Client: The target is an ankyrin repeat domain-containing protein from an unclassified Marinobacterium.

Target sequence: MLSKLFKSNIDKLKKALLKEDLKGFREILNRVDPADLSAASTQLIEAAIHESAPDYLESLLQKLQISDTEKLLNYGLLACTTEQPIKTLRVLLREGLNRISNQQINQLSRFIVNNRESDRMALLSLVSQHGCDLNGATEAIVFAIKNEDRELMKFLIESGVRLNEQQLTEASETFQSYASRIVADKTLRDSWL

Starting minibinder sequence: SEELRRAKRTGAPLLKRIKKAARRGSPRAQRRVENLERAFFAALRSNDVETAKRVIDLMERMQ

Computed backbone of the complex, before any changes:
Amino acid sequence: MLSKLFKSNIDKLKKALLKEDLKGFREILNRVDPADLSAASTQLIEAAIHESAPDYLESLLQKLQISDTEKLLNYGLLACTTEQPIKTLRVLLREGLNRISNQQINQLSRFIVNNRESDRMALLSLVSQHGCDLNGATEAIVFAIKNEDRELMKFLIESGVRLNEQQLTEASETFQSYASRIVADKTLRDSWL
Amino acid sequence: SEELRRAKRTGAPLLKRIKKAARRGSPRAQRRVENLERAFFAALRSNDVETAKRVIDLMERMQ
Repeated sequence: MLSKLFKSNIDKLKKALLKEDLKGFREILNRVDPADLSAASTQLIEAAIHESAPDYLESLLQKLQISDTEKLLNYGLLACTTEQPIKTLRVLLREGLNRISNQQINQLSRFIVNNRESDRMALLSLVSQHGCDLNGATEAIVFAIKNEDRELMKFLIESGVRLNEQQLTEASETFQSYASRIVADKTLRDSWL
Repeated sequence: SEELRRAKRTGAPLLKRIKKAARRGSPRAQRRVENLERAFFAALRSNDVETAKRVIDLMERMQ
């Protein structure tokens, strides 16, 4: 009896999500047994991320109050595998992902630069805007040097990522000149404050 | 490293299974698997065992 009812309520949540029935989703979410919701939480959160459904994801996260940063990191990585990750990643950052460690920031940023050719700078900007210290994102600096990506390099330096001069010598002299100017400009600007 | 070889042995068959399943799915499902495949092999190429393990976890959830 209870097992059948549990399955029915969780199935209704999945159905409401896929039918884009947010009101129905929230109504069911408010009456579902908290223990049943907790047991199905990973399944429901991942479904919301795969469907790029930020409002459903937000409702789930606000109800569940997840504090496990490893779990949140996995959800952030999953969001970054989807076609339009910005909205779901923003919800994750607001609802606890912003509390990840420097090591976890490096993992997220490494994943972003290796897998998000068209929107990696926007995603890194979003992470930084939510208070994550990109100083731990050394893999993003390596990527910018290897690809001589001036915009990404400028963004990372201005966001506080420290540049290793040894790494820079591997790039073209023109790129080294550019990066050195950005570092000098930031250093001068910081001294005015 | 031994951990990297173990990750490859675990992840390669799993990737083949989800690719096969995705061929019957939507274009969105196919692109999700393609992104995970790219991430998996990128991690292997860079000897990034930790990221490879996380991508395996993501692939397992696609089943």

Consultant: All the structures and binding outcomes we discuss are computed predictions, not measurements.

Client: The first candidate changes the binder's arginine 54 to threonine, in helix 3. What is the predicted effect on complex formation?

Consultant: It is predicted to be disfavoured. Neither sequence has a reliable placement on the target, so contacts cannot explain why. The starting sequence remains our working design.

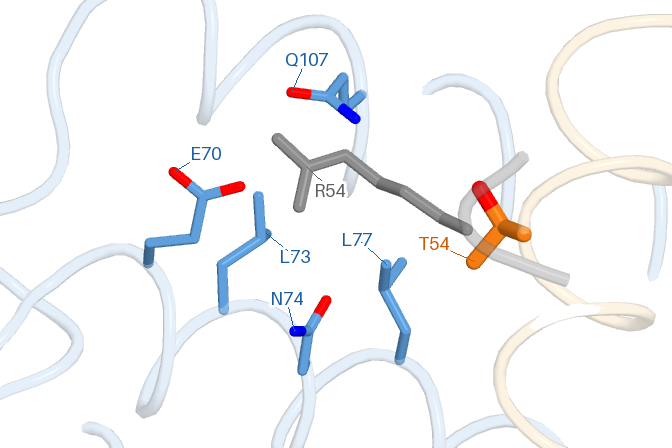
Arginine 54 to threonine, with the old side chain gray, the new one orange, and target residues including Glu70, Asn74 and Gln107 blue. Throughout, dashed lines are the polar contacts of just the one model drawn; the text goes by what most predictions agree on, which may be fewer bonds.

Client: Does binding survive arginine 31 to glutamine in helix 2, with leucine 58 to isoleucine in helix 3?

Consultant: Predicted binding stays about the same. Removing a charge and reshaping an aliphatic side chain leaves the placement uncertain, and neither substitution is kept.

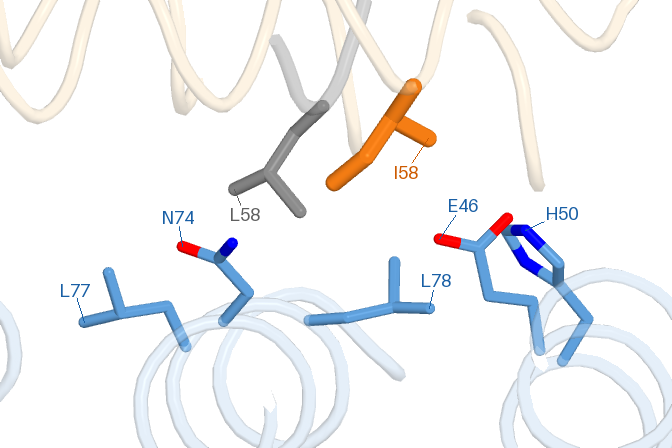
Leucine 58 to isoleucine, with target residues including Asn74, Leu77 and Leu78.

Client: Would arginine 32 to tyrosine plus leucine 36 to aspartate, both in helix 2, raise or lower binding?

Consultant: Lower it, the prediction says. The pair makes the helix less positive and replaces a hydrophobic side chain, but without a dependable complex I cannot blame either change.

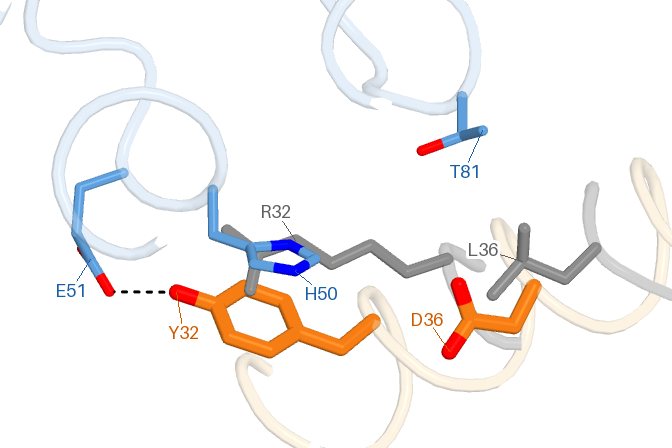
Arginine 32 to tyrosine and leucine 36 to aspartate, with target His50, Glu51 and Thr81.

Client: Predict the outcome of threonine 51 to methionine with arginine 54 to threonine, both in helix 3.

Consultant: Complex formation is predicted to be disfavoured. Adding the longer, greasier methionine does not rescue the binder's Thr54, and there are still no trustworthy contacts to interpret.

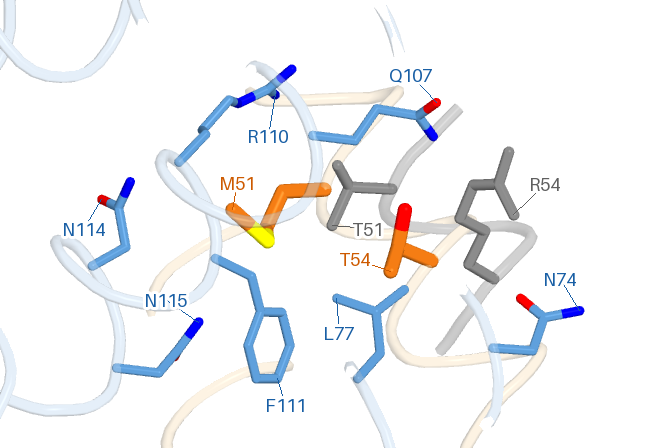
Threonine 51 to methionine and arginine 54 to threonine, with target residues including Asn74, Gln107 and Phe111.

Client: Does binding survive alanine 39 to serine, in helix 2, intact?

Consultant: No, it is expected to weaken. Serine is more polar and suits a helix less well than alanine, which might matter, although the binding geometry remains unresolved.

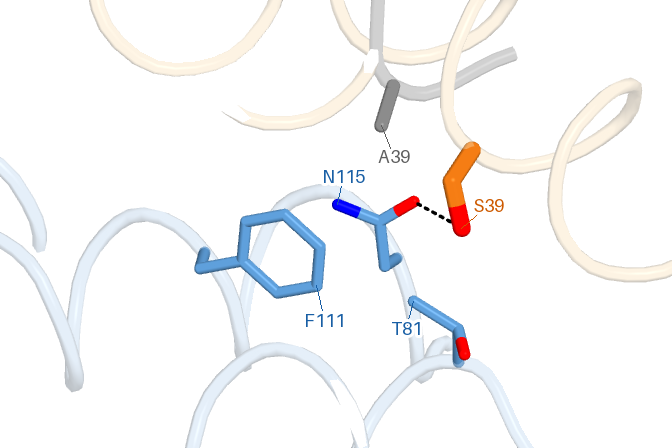
Alanine 39 to serine, with target Thr81, Phe111 and Asn115.

Client: Relative to the working design, would leucine 58 to tryptophan, in helix 3, raise or lower binding?

Consultant: It is predicted to raise it greatly. With leucine the binder had no settled position. Now its Trp58 lies against target Asn74, Leu77, Leu78 and Thr81, and hydrogen bonds to that asparagine.

The broad indole ring probably covers this largely hydrophobic patch better than leucine can, while its NH offers a hydrogen bond donor at the polar edge. This candidate becomes the working design.

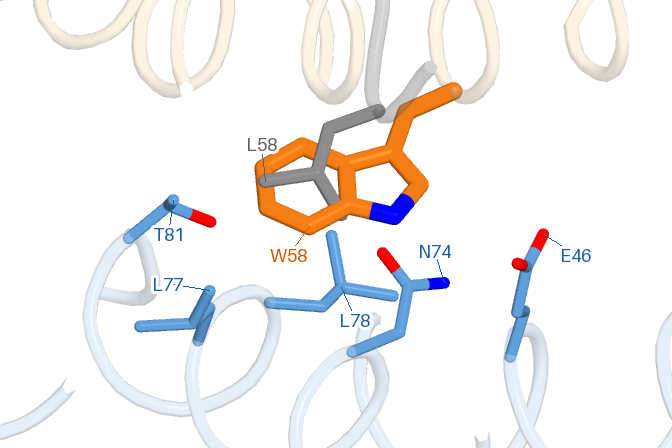
Leucine 58 to tryptophan, with target residues including Asn74, Leu77, Leu78 and Thr81.

Client: What do arginine 31 to methionine and serine 46 to glutamine, both in helix 2, do to complex formation?

Consultant: They are predicted to favour it. The binder's Arg31 only grazed target Glu83, and its Ser46 only brushed target Asn114. Met31 and Gln46 each rest more fully against the same partner. Elsewhere, binder Arg38 gains a salt bridge to target Glu83, and binder Met62 meets target His50.

Glutamine's extra reach may help, and methionine may leave the glutamate freer to pair with binder Arg38, but their effects cannot be separated. Both join Trp58 in the working design.

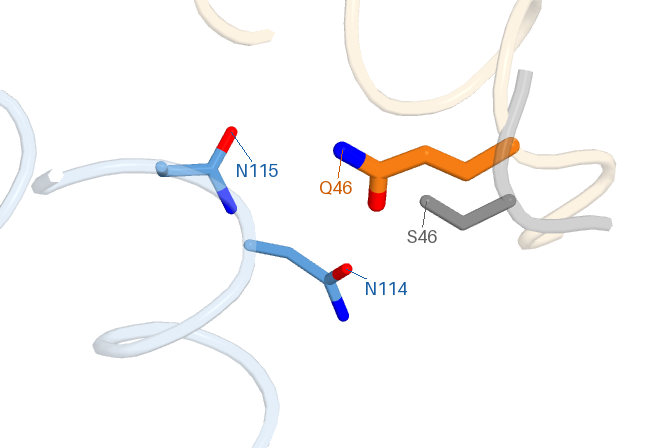
Serine 46 to glutamine, with target Asn114 and Asn115.

Client: Does binding survive changing tryptophan 58 to leucine in that design?

Consultant: No, predicted binding weakens sharply. The hydrogen bond to target Asn74 and the packing around it disappear, along with any reliable placement. The binder's Met31 and Gln46 apparently cannot hold the interface without the tryptophan, so it stays.

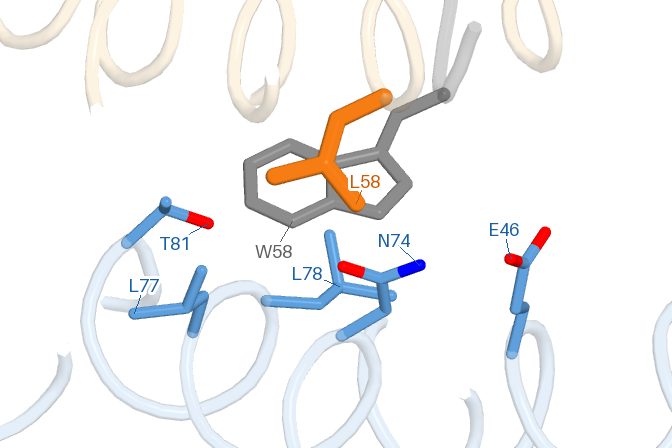
Tryptophan 58 to leucine, with target residues including Asn74, Leu77, Leu78 and Thr81.

Client: Would alanine 21 to glutamate in helix 1, with arginine 61 to serine in helix 3, be expected to raise or lower binding?

Consultant: Lower it, by the prediction. Binder position 21 has no lasting contact with the target either way. Binder Arg61 lay against target Thr42 and Glu46, forming a salt bridge with the latter, whereas serine offers only a hydrogen bond to that glutamate. Binder Ala39 and Met62 also lose their contacts with target Thr81 and His50, respectively.

Lost reach and charge at 61 are a plausible cause, though the binder's Glu21 could contribute indirectly.

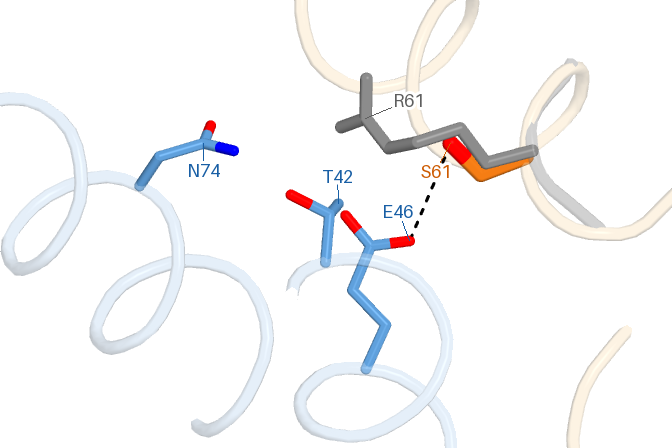
Arginine 61 to serine, with target Thr42, Glu46 and Asn74.

Client: Predict the outcome of arginine 32 to glutamine with arginine 61 to tyrosine.

Consultant: Complex formation is predicted to be strongly disfavoured. Binder Arg32 leaned on target His50 and formed a salt bridge with target Glu51, while glutamine only skims the target's His50, Thr81 and Thr82. Binder Tyr61 settles on target Ala47 and His50, giving up the bridge to target Glu46.

Helix 2 picks up other contacts, including a hydrogen bond from its Asn35 to the backbone of target Thr81, but its Arg38 parts from target Glu83. The new contacts seem a poor exchange for the charge pairs.

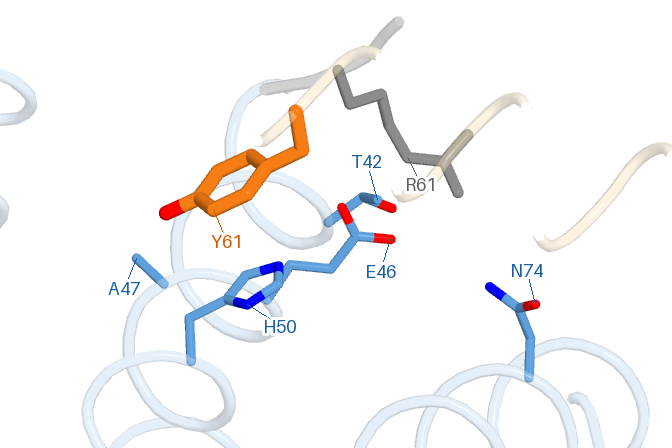
Arginine 61 to tyrosine, with target residues including Glu46, Ala47 and His50.

Client: Does binding survive asparagine 35 to phenylalanine, in helix 2, intact?

Consultant: No, modelled binding becomes far weaker. The asparagine sat against target Thr81. Phenylalanine keeps that contact and also reaches target Phe111, Asn115 and Arg116, but the binder shifts. Although its Trp58 gains target Phe111, its Arg32 and Arg38 lose their salt bridges and its Leu36 leaves target His50.

I infer that accommodating the bulky ring pulls helix 2 away from its other partners. A residue can gain contacts while the whole interface suffers.

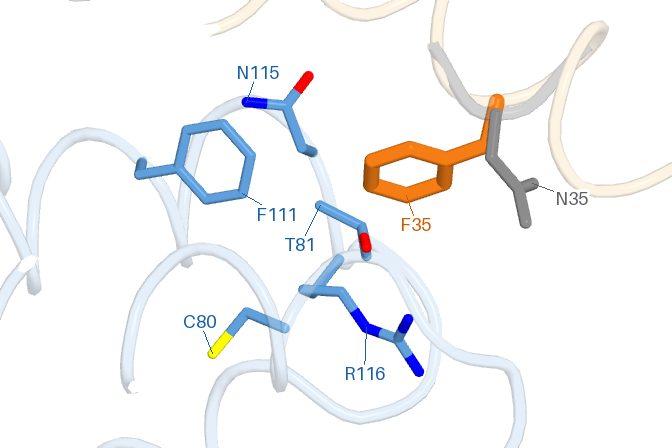
Asparagine 35 to phenylalanine, with the old binder laid onto the new pose and target residues including Thr81, Phe111, Asn115 and Arg116.

Client: Would arginine 32 to aspartate with arginine 61 to glutamate raise or lower binding?

Consultant: It is expected to lower it greatly. These arginines paired with target Glu51 and Glu46, respectively, and with both charges reversed the binder can no longer be placed with confidence. Repulsion from the target's glutamates is the likely reason, though each substitution's share is unknown.

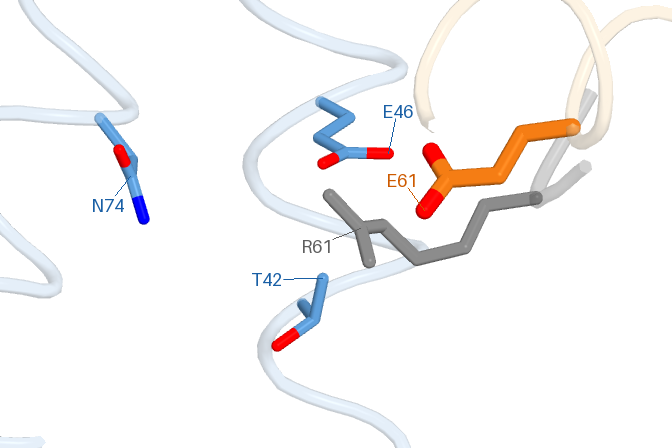
Arginine 61 to glutamate, with target Thr42, Glu46 and Asn74.

Client: How would arginine 32 to threonine with leucine 36 to alanine affect complex formation?

Consultant: It is predicted to be heavily disfavoured. Binder Thr32 still touches target His50 but cannot form the salt bridge to target Glu51. Binder Leu36 also rested on that histidine, while alanine finds no steady partner. The binder's Met31 and Arg38 lose their contacts with target Glu83, and its Arg54 loses a hydrogen bond to target Asn74. Shortening both side chains appears to loosen the interface well beyond them.

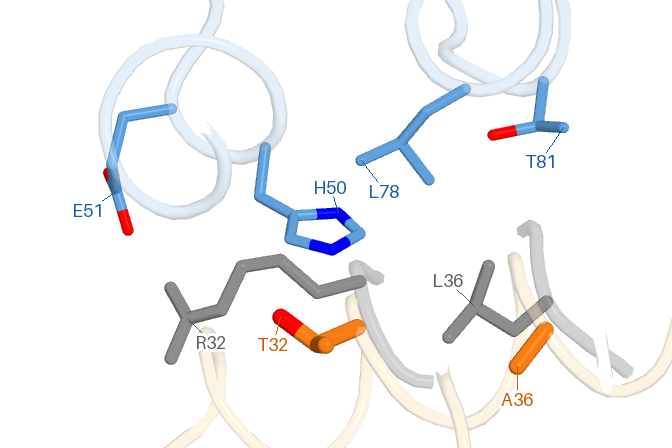
Arginine 32 to threonine and leucine 36 to alanine, with target His50, Glu51, Leu78 and Thr81.

Client: Does binding survive arginine 32 to tyrosine on its own?

Consultant: No, it is predicted to weaken greatly. Tyrosine keeps target His50 and adds target Leu78 and Thr81, but sacrifices the salt bridge to target Glu51. Binder Asn35 and Gln46 gain hydrogen bonds, to the target's Thr81 backbone and Asn114 respectively, and binder Ala39 trades target Thr81 for Phe111. Meanwhile, binder Leu36 leaves target His50, and binder Arg38 loses its bridge to target Glu83.

This candidate isolates position 32, and suggests that aromatic packing cannot replace arginine's charge pairing there.

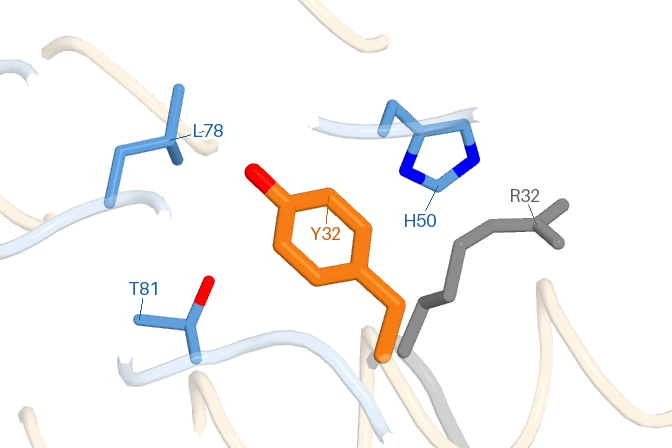
Arginine 32 to tyrosine, with the old binder laid onto the new pose and target His50, Leu78 and Thr81.

Client: Would asparagine 35 to serine with tryptophan 58 to lysine raise or lower binding?

Consultant: Lower it by a wide margin, in the prediction. Binder Asn35 touched target Thr81 and binder Trp58 covered the patch around target Leu77, but now no dependable arrangement emerges. Flexible, charged lysine is probably a poor substitute for indole. That fits the earlier return to leucine, although serine may contribute too.

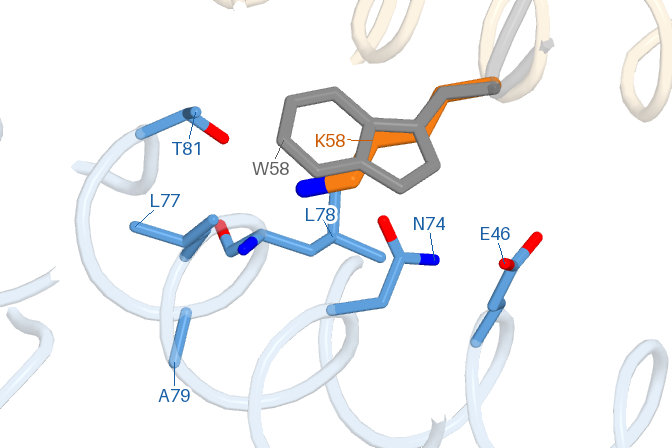
Tryptophan 58 to lysine, with the variant laid onto the earlier design's pose and target residues including Asn74, Leu77, Leu78 and Thr81.

Client: Which design comes out best overall?

Consultant: The one carrying leucine 58 to tryptophan, arginine 31 to methionine and serine 46 to glutamine. It is predicted to bind far better than the start, with a confidently modelled interface.

Final sequence: SEELRRAKRTGAPLLKRIKKAARRGSPRAQMRVENLERAFFAALRQNDVETAKRVIDWMERMQ

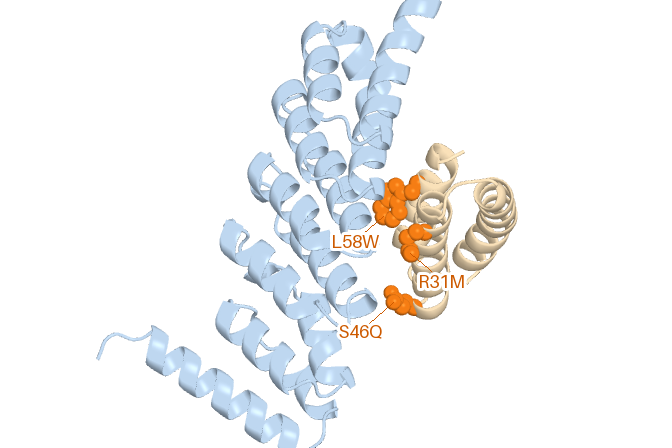
The whole final complex, with the target pale blue, the binder pale orange, and side chains that differ from the start as orange spheres.

Client: What does this target want from a binder?

Consultant: Above all, the predictions favour tryptophan at binder position 58, covering target Leu77, Leu78 and Thr81 and hydrogen bonding to target Asn74.

They also favour long, positive side chains facing the target's glutamates: binder Arg28 and Arg32 at Glu51, Arg38 at Glu83, Arg54 at Glu70, and Arg61 at Glu46. Support is most direct for Arg32, while Arg28 and Arg38 are never varied. Neither is binder Asp48, which pairs with target Arg110.

Around these, the favoured design fits its hydrophobic Leu36 and Met62 against target His50, its compact Asn35 and Ala39 against target Thr81, and its Thr51 against target Phe111. The binder's Met31 and Gln46 are supported only as a pair.

The predictions argue against leucine or lysine at binder position 58, neutral or acidic replacements at 32 and 61, a bulky ring at 35, and shortening 32 and 36 together, though position 61 only ever changes alongside another. Wherever these candidates gain packing at the cost of salt bridges, predicted binding falls.